A surface made mostly of helices poses a mixed chemical problem: greasy side chains lie beside amides and charges, so a binder has to cover the former without leaving the latter short of partners. Here that surface belongs to a branched-chain amino acid ABC transporter substrate-binding protein from Bacillota, and the binder is an antibody Fv. All structures and outcomes below are model predictions, and experiments might show something different.

The target, possibly one domain of the protein: MSVIEKDKIDGIGKSKSNKELLFLITDHLDWSDERYHLVTLQDKINSYVLYIETEQFKEIYTDDEFDFFTIEIHFKYPIIEKCSQFLDVVAKQLGQYDIKISAQTN

The starting design: VH: QVQLQESGPGLVKPSETLSLTCTVSGFSVSSHAWHWVRQAPGKGLEWLGVIYKSGKTDYNTPFTSRLTISVDTSKNQFSLKLSSVTAADTAVYYCARTEALMELHWGQGTLVTVSS VL: EIVLTQSPDFQSVTPKEKVTITCRASQSLLLGLHWYQQKPDQSPKLLIKHIYKLASGIPSRFSGSGSGTDFTLTINSLEAEDAATYYCQQTFDSPLTFGQGTKLEIK

Backbone model:
């Protein structure tokens, strides 16, 4: 499962140490088509946000309460400056909804 | 499907407080961010402010001293209060919902006229 | 705050012709730009989200393009029902802002 499959969650798990619910995005795309990549990533993030906002995670985690949510993005390829700027804006906006963004390159 | 319905007095006297309520169905008012937008006759759309799930508010700069947006979870409603109104506040007022980074989903709108 | 400037303010056009409406932002928006259609006495209706993505139920004659600060709404073969006012709107940063609108009339 990966970033191009917006209807699927690539990974989900609760934290052992706090009331965090962690979501994984696996981003396998290179940056040869920057616009396509950013739109694809935004669509995937939006799908996760919708899942969180409609509380669909309660079907799995029926008795848990979470203080915040983290969307962690694992990039196969080094991110470009446009992507870093995009993620900074997304992190700022999502923070108003207790949703954090983190990113790493594998 | 989600429905948003504005309600409140259609006529408000100058210097008084304009008070509107948006009734939410299909979603919990505690689960989303809620906006107010208005449109004066013959003018464009003007964003007024938002209340987030956390209860934090963010108001457009011209309205920071006059605007209050609040939530009533027991009635599944959110509301707008705009103090010290003048004829310039005559407009159609819309409530709206958003998910993070997404587009607004609008209510039907309600005309409020400020007149003596 | 981010200012959105639309052009033109008004356009009278013939059915079947191509129409373009531009929206210029005072700073880069990345993907946070949307287009709405508003007919008289109606609430705004979403046409295009995230610059390019056609909203559900919107005819394929509508399309969006642009990047950074310059964005365009295109109607490839204008229909009489497309007479309306069109607004761009940004969700990049608070406060959320709208363009001043473009009124489209059919000749």
């Amino acid at each position: 499962m990966s970033v191009i499959e917006k209807d699927k969650i690539d990974g989900i798990g609760k934290s052992k140490s706090n009331k965090e619910l962690l979501f994984l995005i696996t981003d396998h795309l290179d940056w040869s088509d920057e616009r396509y990549h950013l739109v694809t990533l935004q669509d995937k993030i939006n799908s996760y946000v919708l899942y969180i906002e409609t509380e669909q995670f309660k079907e799995i985690y029926t008795d848990d309460e979470f203080d915040f949510f983290t969307i962690e993005i694992h990039f196969k390829y080094p991110i470009i400056e446009k992507c870093s700027q995009f993620l900074d804006v997304v992190a700022k906006q999502l923070g108003q909804y207790d949703i954090k963004i983190s990113a790493q390159t594998n | 499907q989600v429905q948003l319905q504005e309600s409140g007095p259609g006529l408000v006297k100058p210097s008084e407080t304009l008070s509107l309520t948006c009734t939410v169905s299909g979603f919990s008012v505690s689960s989303h961010a809620w906006h107010w937008v208005r449109q004066a006759p013959g003018k464009g759309l003007e964003w007024l402010g938002v209340i987030y799930k956390s209860g934090k508010t963010d108001y457009n700069t011209p309205f920071t001293s006059r605007l209050t947006i609040s939530v009533d979870t027991s009635k599944n409603q959110f509301s707008l209060k705009l103090s010290s109104v003048t004829a310039a506040d005559t407009a159609v007022y819309y409530c709206a919902r958003t998910e993070a980074l997404m587009e607004l989903h609008w209510g039907q709108g309600t005309l409020v006229t400020v007149s003596s | 705050e981010i200012v959105l400037t639309q052009s033109p303010d008004f356009q009278s056009v013939t059915p079947k012709e191509k129409v373009t409406i531009t929206c210029r932002a005072s700073q880069s928006l990345l993907l946070g730009l949307h287009w709405y259609q508003q007919k008289p006495d109606q609430s705004p209706k979403l046409l295009i989200k995230h610059i390019y993505k056609l909203a559900s139920g919107i005819p394929s004659r509508f399309s969006g393009s642009g990047s950074g600060t310059d964005f365009t709404l295109t109607i490839n073969s204008l229909e009489a029902e497309d007479a309306a006012t069109y607004y761009c709107q940004q969700t990049f940063d608070s406060p959320l802002t709208f363009g001043q609108g473009t009124k489209l009339e059919i000749k």

Numbering runs sequentially along each chain. Binder residues are marked VH or VL, and unmarked residues belong to the target. Each mutant is made from, and compared with, the best design so far, called the incumbent.

## Mutant 1: VH T98Q

Problem: What does VH T98Q, a longer polar side chain in CDR-H3, do?

Solution: It is predicted to strengthen binding and is kept. Threonine only grazes Tyr97, whereas glutamine rests against it and forms a hydrogen bond, probably thanks to its reach. The backbone of VH Ala100 also gains a hydrogen bond to Glu53.

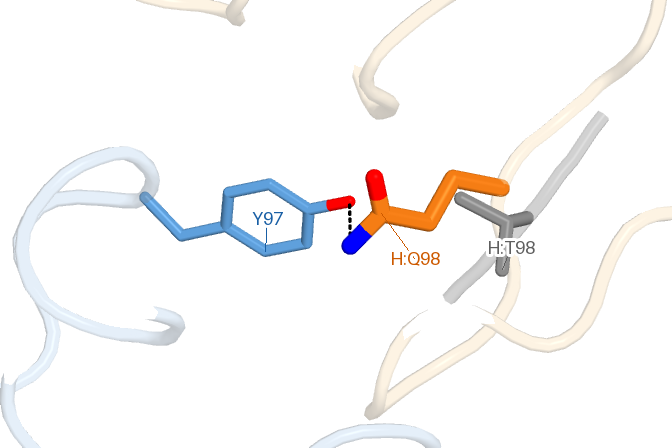
VH T98Q beside Tyr97, with the old side chain gray, the new one orange and the target blue. Dashes in these pictures mark polar contacts in a single prediction; a bond that most other predictions lack is treated as absent in the text.

## Mutant 2: VH E99V

Problem: What follows when VH E99V removes a charge from CDR-H3?

Solution: The calculation favors this mutant, which becomes the incumbent. Glutamate lies against Leu50, while valine only brushes Leu50 and Glu53. The benefit may come from removing an acid near a hydrophobic residue and another acid. Asn46 also gains hydrogen bonds with VH Glu103 and the VH Leu101 backbone, though it loses one with VL His50.

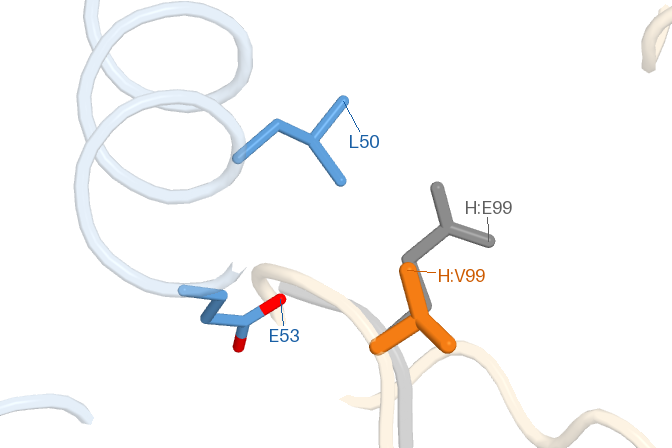
VH E99V with Leu50 and Glu53.

## Mutant 3: VH Q98Y, VH V99I, VL L30G

Problem: How do VH Q98Y, VH V99I and VL L30G fare together?

Solution: They are strongly disfavored by the calculation. The substitutions remove the glutamine bonded to Tyr97 and the leucine covering Gln85 and Phe86. No reliable binding arrangement emerges, so the new contacts are unknown, and no single change can be blamed.

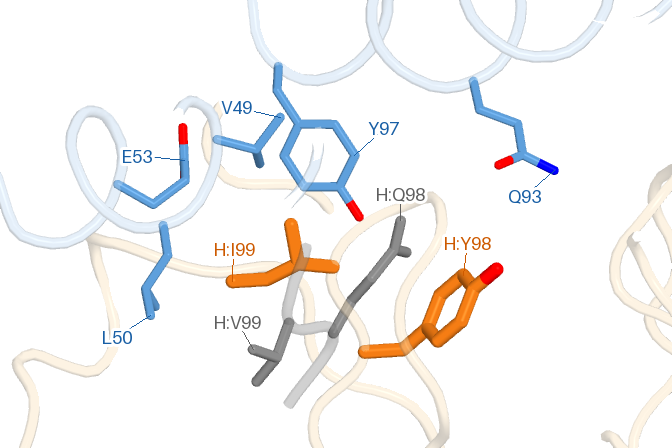
VH Q98Y and V99I with Val49, Leu50, Glu53, Gln93 and Tyr97.

## Mutant 4: VH K53R, VH A100P, VL K53Q

Problem: What comes of combining VH K53R, VH A100P and VL K53Q?

Solution: This mutant is expected to be a much weaker binder. VH Arg53 gains a salt bridge to Asp98, while VL Gln53 reduces one with Asp43 to a hydrogen bond. VH Pro100 touches Val49, Leu94 and Tyr97, but CDR-H3 loses its backbone bonds to Glu53 and Asn46, which may outweigh the gains.

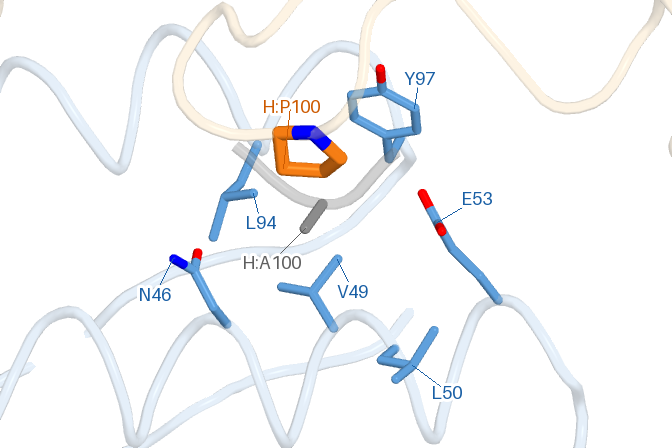
VH A100P among Asn46, Val49, Leu50, Glu53, Leu94 and Tyr97.

## Mutant 5: VH A100Y

Problem: How does CDR-H3 respond to an aromatic ring, VH A100Y?

Solution: Binding is predicted to weaken sharply. Alanine sits against Leu50 with its backbone bonded to Glu53, whereas the tyrosine mutant cannot be placed with confidence. A loop this close to the helix plausibly lacks room for a ring.

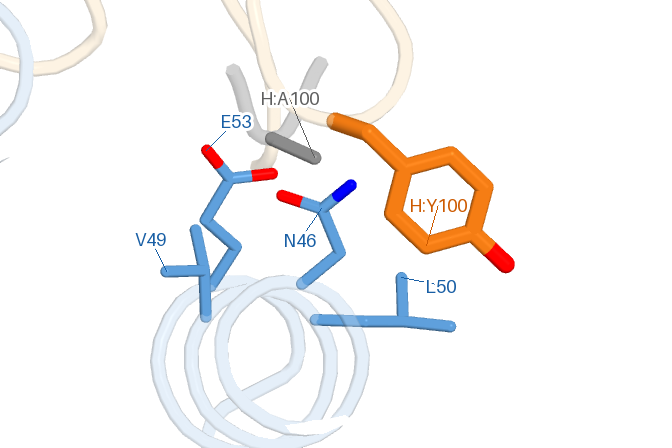
VH A100Y with Asn46, Val49, Leu50 and Glu53.

## Mutant 6: VL H50L

Problem: What happens when VL H50L makes a CDR-L2 position nonpolar?

Solution: The mutant is predicted to bind far more weakly. Leucine still touches Gln42 but cannot make histidine's hydrogen bond to it. The CDR-H3 backbone bonds to Glu53 and Asn46 vanish too, suggesting that the histidine helps seat that loop.

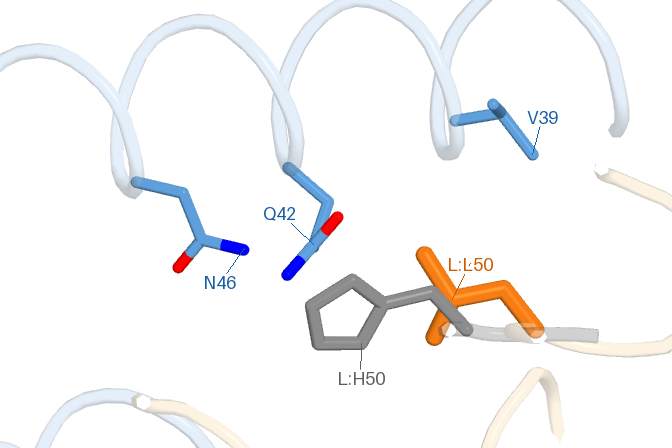
VL H50L with Val39, Gln42 and Asn46.

## Mutant 7: VL F92Y

Problem: Does the hydroxyl added to CDR-L3 by VL F92Y matter?

Solution: Predicted binding is essentially unchanged, and the incumbent stays. Either ring leans on Val89, and the hydroxyl finds no partner on the target.

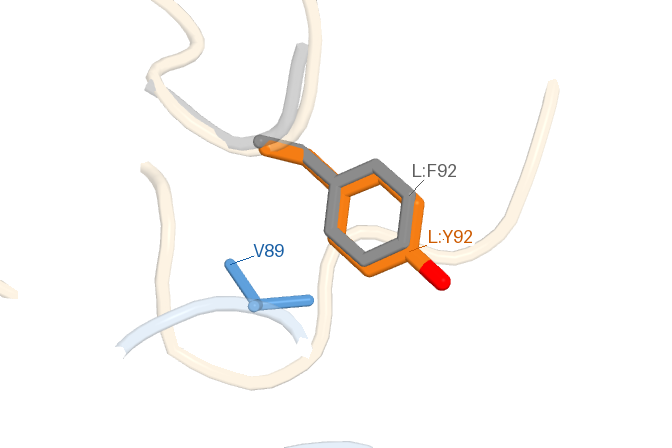
VL F92Y beside Val89.

## Mutant 8: VH A100P

Problem: What does VH A100P do by itself?

Solution: It is heavily disfavored by the calculation. Proline trades contact with Leu50 for Val49 and Tyr97, and the backbone bond to Glu53 disappears, as do the bonds from VH Leu101 and VH Glu103 to Asn46. Proline has no backbone NH and restricts loop shape, and either property could explain the loss.

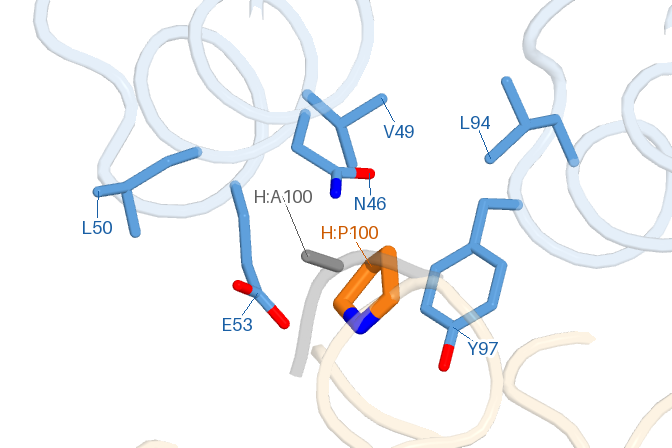
VH A100P with Asn46, Val49, Leu50, Glu53, Leu94 and Tyr97.

## Mutant 9: VH Y52G, VH A100L, VL Y52H

Problem: Where do VH Y52G, VH A100L and VL Y52H lead?

Solution: The result is expected to be a far weaker binder. VH Gly52 replaces ring packing on Gln96 with a backbone hydrogen bond. VL His52 still touches Arg35 but gives up tyrosine's bond to it and the contact with Val39. VH Leu100 meets Asn46 and Val49 and loses the Glu53 bond, consistent with a preference for alanine, though its effect is not isolated.

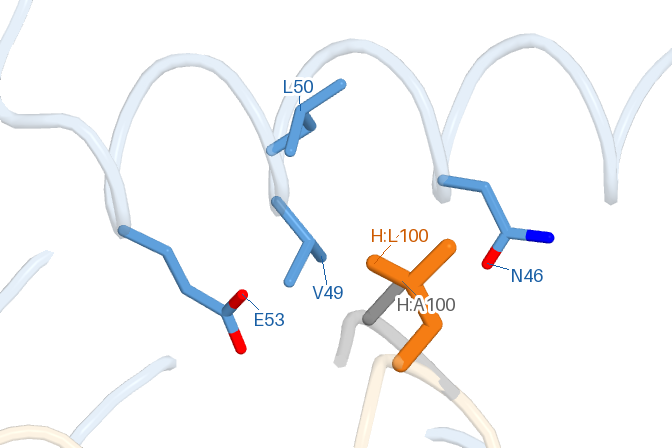
VH A100L with Asn46, Val49, Leu50 and Glu53.

## Mutant 10: VH Y52R, VL L30M, VL F92L

Problem: What is the joint effect of VH Y52R, VL L30M and VL F92L?

Solution: They are predicted to weaken binding. VH Arg52 and VL Leu92 retain their respective partners, Gln96 and Val89, while VL Met30 keeps Phe86 but lets go of Gln85. CDR-H3 loses hydrogen bonds to Tyr97 and Asn46, so the cost may be indirect.

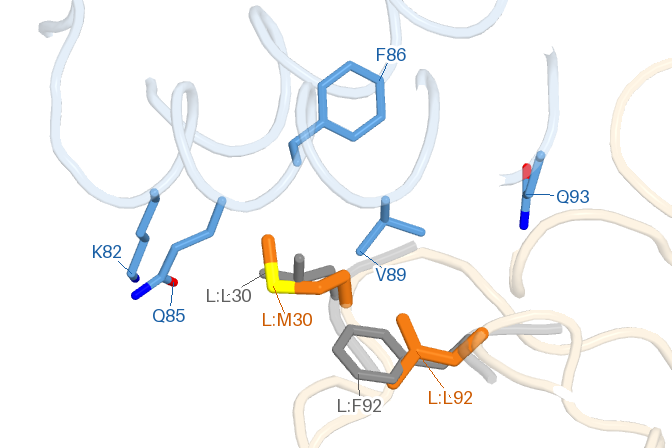
VL L30M and F92L with Lys82, Gln85, Phe86, Val89 and Gln93.

## Mutant 11: VH Q98M

Problem: How does a thioether compare with an amide in VH Q98M?

Solution: The calculation disfavors it. Methionine makes only glancing contact with Tyr97 and loses glutamine's hydrogen bond, and the loop's backbone bonds to Glu53 and Asn46 go as well. Taken with the original threonine, this suggests that the position needs both length and polarity.

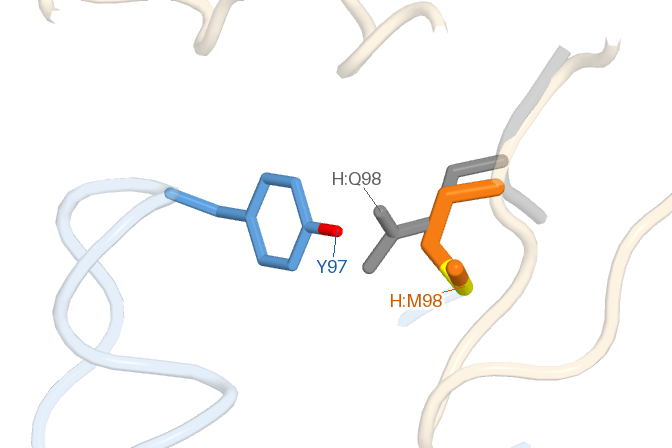
VH Q98M beside Tyr97.

## Mutant 12: VH L101T

Problem: What does a smaller, polar residue bring to CDR-H3 in VH L101T?

Solution: This mutant is predicted to bind more tightly and becomes the incumbent. Leucine touches Val90 and Leu94 and bonds to Asn46 through its backbone. Threonine gives up Val90, keeps Leu94 and hydrogen-bonds to both Gln42 and Asn46. Satisfying these amides appears to be worth more than the lost hydrophobic contact.

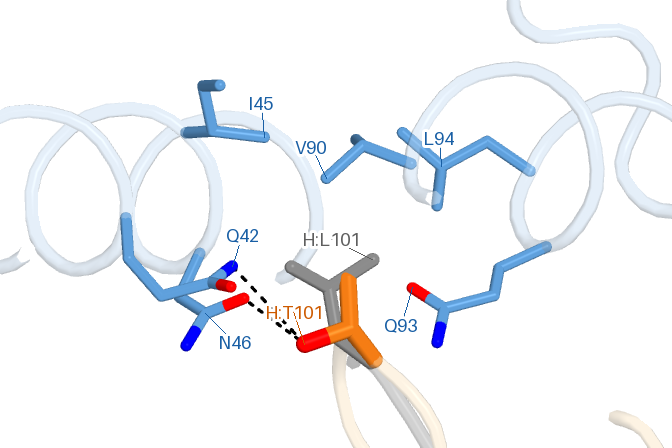
VH L101T with Gln42, Ile45, Asn46, Val90, Gln93 and Leu94.

## Mutant 13: VH H32D, VL L30I, VL G32F

Problem: How do VH H32D, VL L30I and VL G32F, in the first CDR of each chain, play out?

Solution: The mutant is expected to be a stronger binder, and all three carry forward. Where glycine has no stable contact, VL Phe32 covers Phe86, Val89, Val90 and Gln93. VL Ile30 touches Phe86 as well as Gln85. VH Asp32, like histidine, lies against Glu53, but brings a like charge that a new salt bridge from VH Arg97 to Glu53 may offset. Burying the hydrophobic patch is a plausible source of the gain, although no substitution is tested alone.

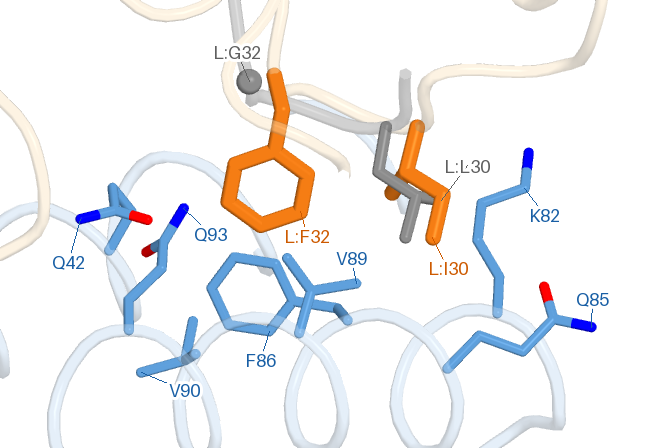
VL L30I and G32F with Gln42, Lys82, Gln85, Phe86, Val89, Val90 and Gln93.

## Mutant 14: VL F92Y

Problem: What does VL F92Y do in this new background?

Solution: The calculation is about neutral, so phenylalanine stays. Both rings rest on Val89, and VL Phe32 loses touch with Gln93 at no evident cost.

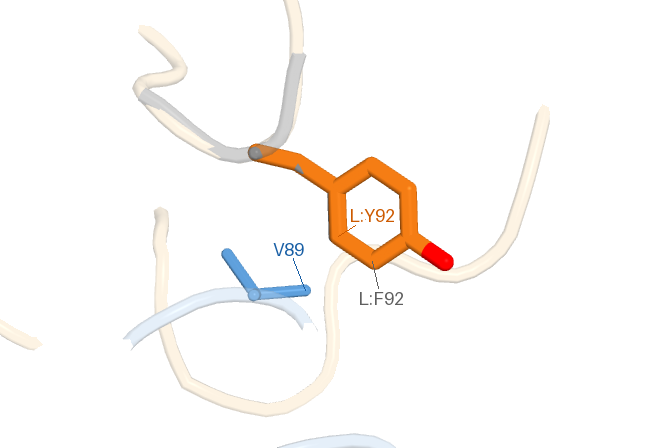
VL F92Y next to Val89.

## Mutant 15: VH K53R, VH E103N, VL K53Q

Problem: What results from VH K53R, VH E103N and VL K53Q?

Solution: The set is predicted to weaken binding greatly and is dropped. VH Arg53 adds contact with Gln96 and a bond to the Tyr97 backbone, while VH position 103 has no stable target contact before or after. VL Gln53 again forfeits the Asp43 salt bridge, and VH Ala100 loses its hold on Leu50 and Glu53. Either loss could contribute.

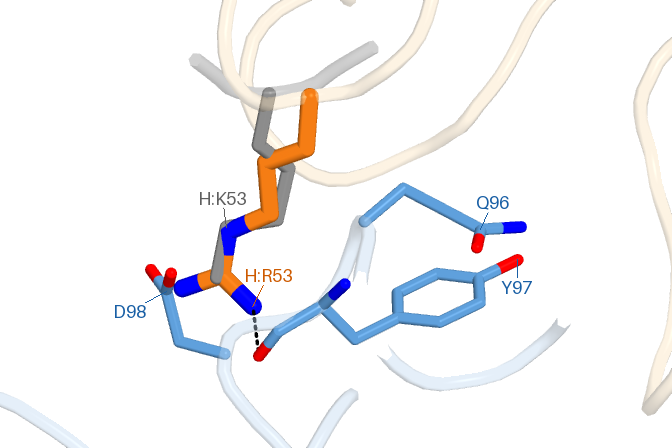
VH K53R with Gln96, Tyr97 and Asp98.

## What this target wants

The best design is mutant 13, which carries VH H32D, T98Q, E99V and L101T with VL L30I and G32F. It is predicted to bind far more tightly than the start, with a confidently modelled interface.

Its sequence: VH: QVQLQESGPGLVKPSETLSLTCTVSGFSVSSDAWHWVRQAPGKGLEWLGVIYKSGKTDYNTPFTSRLTISVDTSKNQFSLKLSSVTAADTAVYYCARQVATMELHWGQGTLVTVSS VL: EIVLTQSPDFQSVTPKEKVTITCRASQSLILFLHWYQQKPDQSPKLLIKHIYKLASGIPSRFSGSGSGTDFTLTINSLEAEDAATYYCQQTFDSPLTFGQGTKLEIK

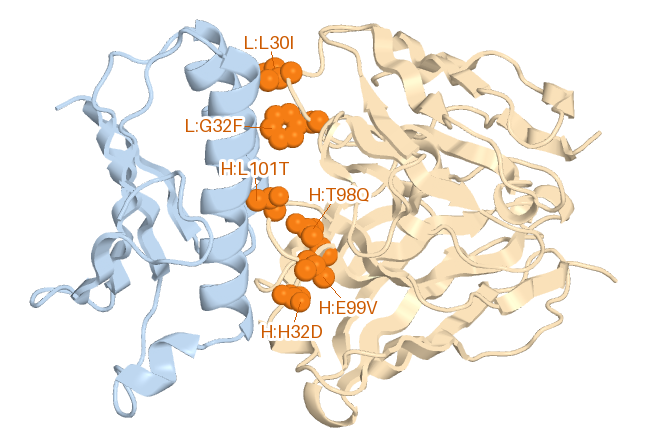
The final complex, with the target pale blue, the binder pale orange and side chains that differ from the start as orange spheres.

The predictions favor a CDR-H3 that lies close and makes hydrogen bonds. That means glutamine at VH 98 beside Tyr97 (bonded through its backbone in the final model), valine over glutamate at VH 99, alanine at VH 100 against Leu50 and Glu53, and threonine at VH 101 for Gln42 and Asn46.

In the light chain, they favor histidine at VL 50 beside Gln42 and, as a group, hydrophobic side chains at VL 30 to 32 around Phe86. Phenylalanine and tyrosine serve about equally at VL 92 on Val89. The favored design also pairs VL Lys53 with Asp43, VL Asp93 with Lys92 and VH Arg97 with Glu53.

The predictions argue against proline or tyrosine at VH 100, methionine at VH 98 and leucine at VL 50. Pairing VH K53R with VL K53Q is also suspect, though it is never tested without a third change. Across the disfavored mutants, the recurring warning is the loss of CDR-H3 backbone hydrogen bonds to Asn46 or Glu53.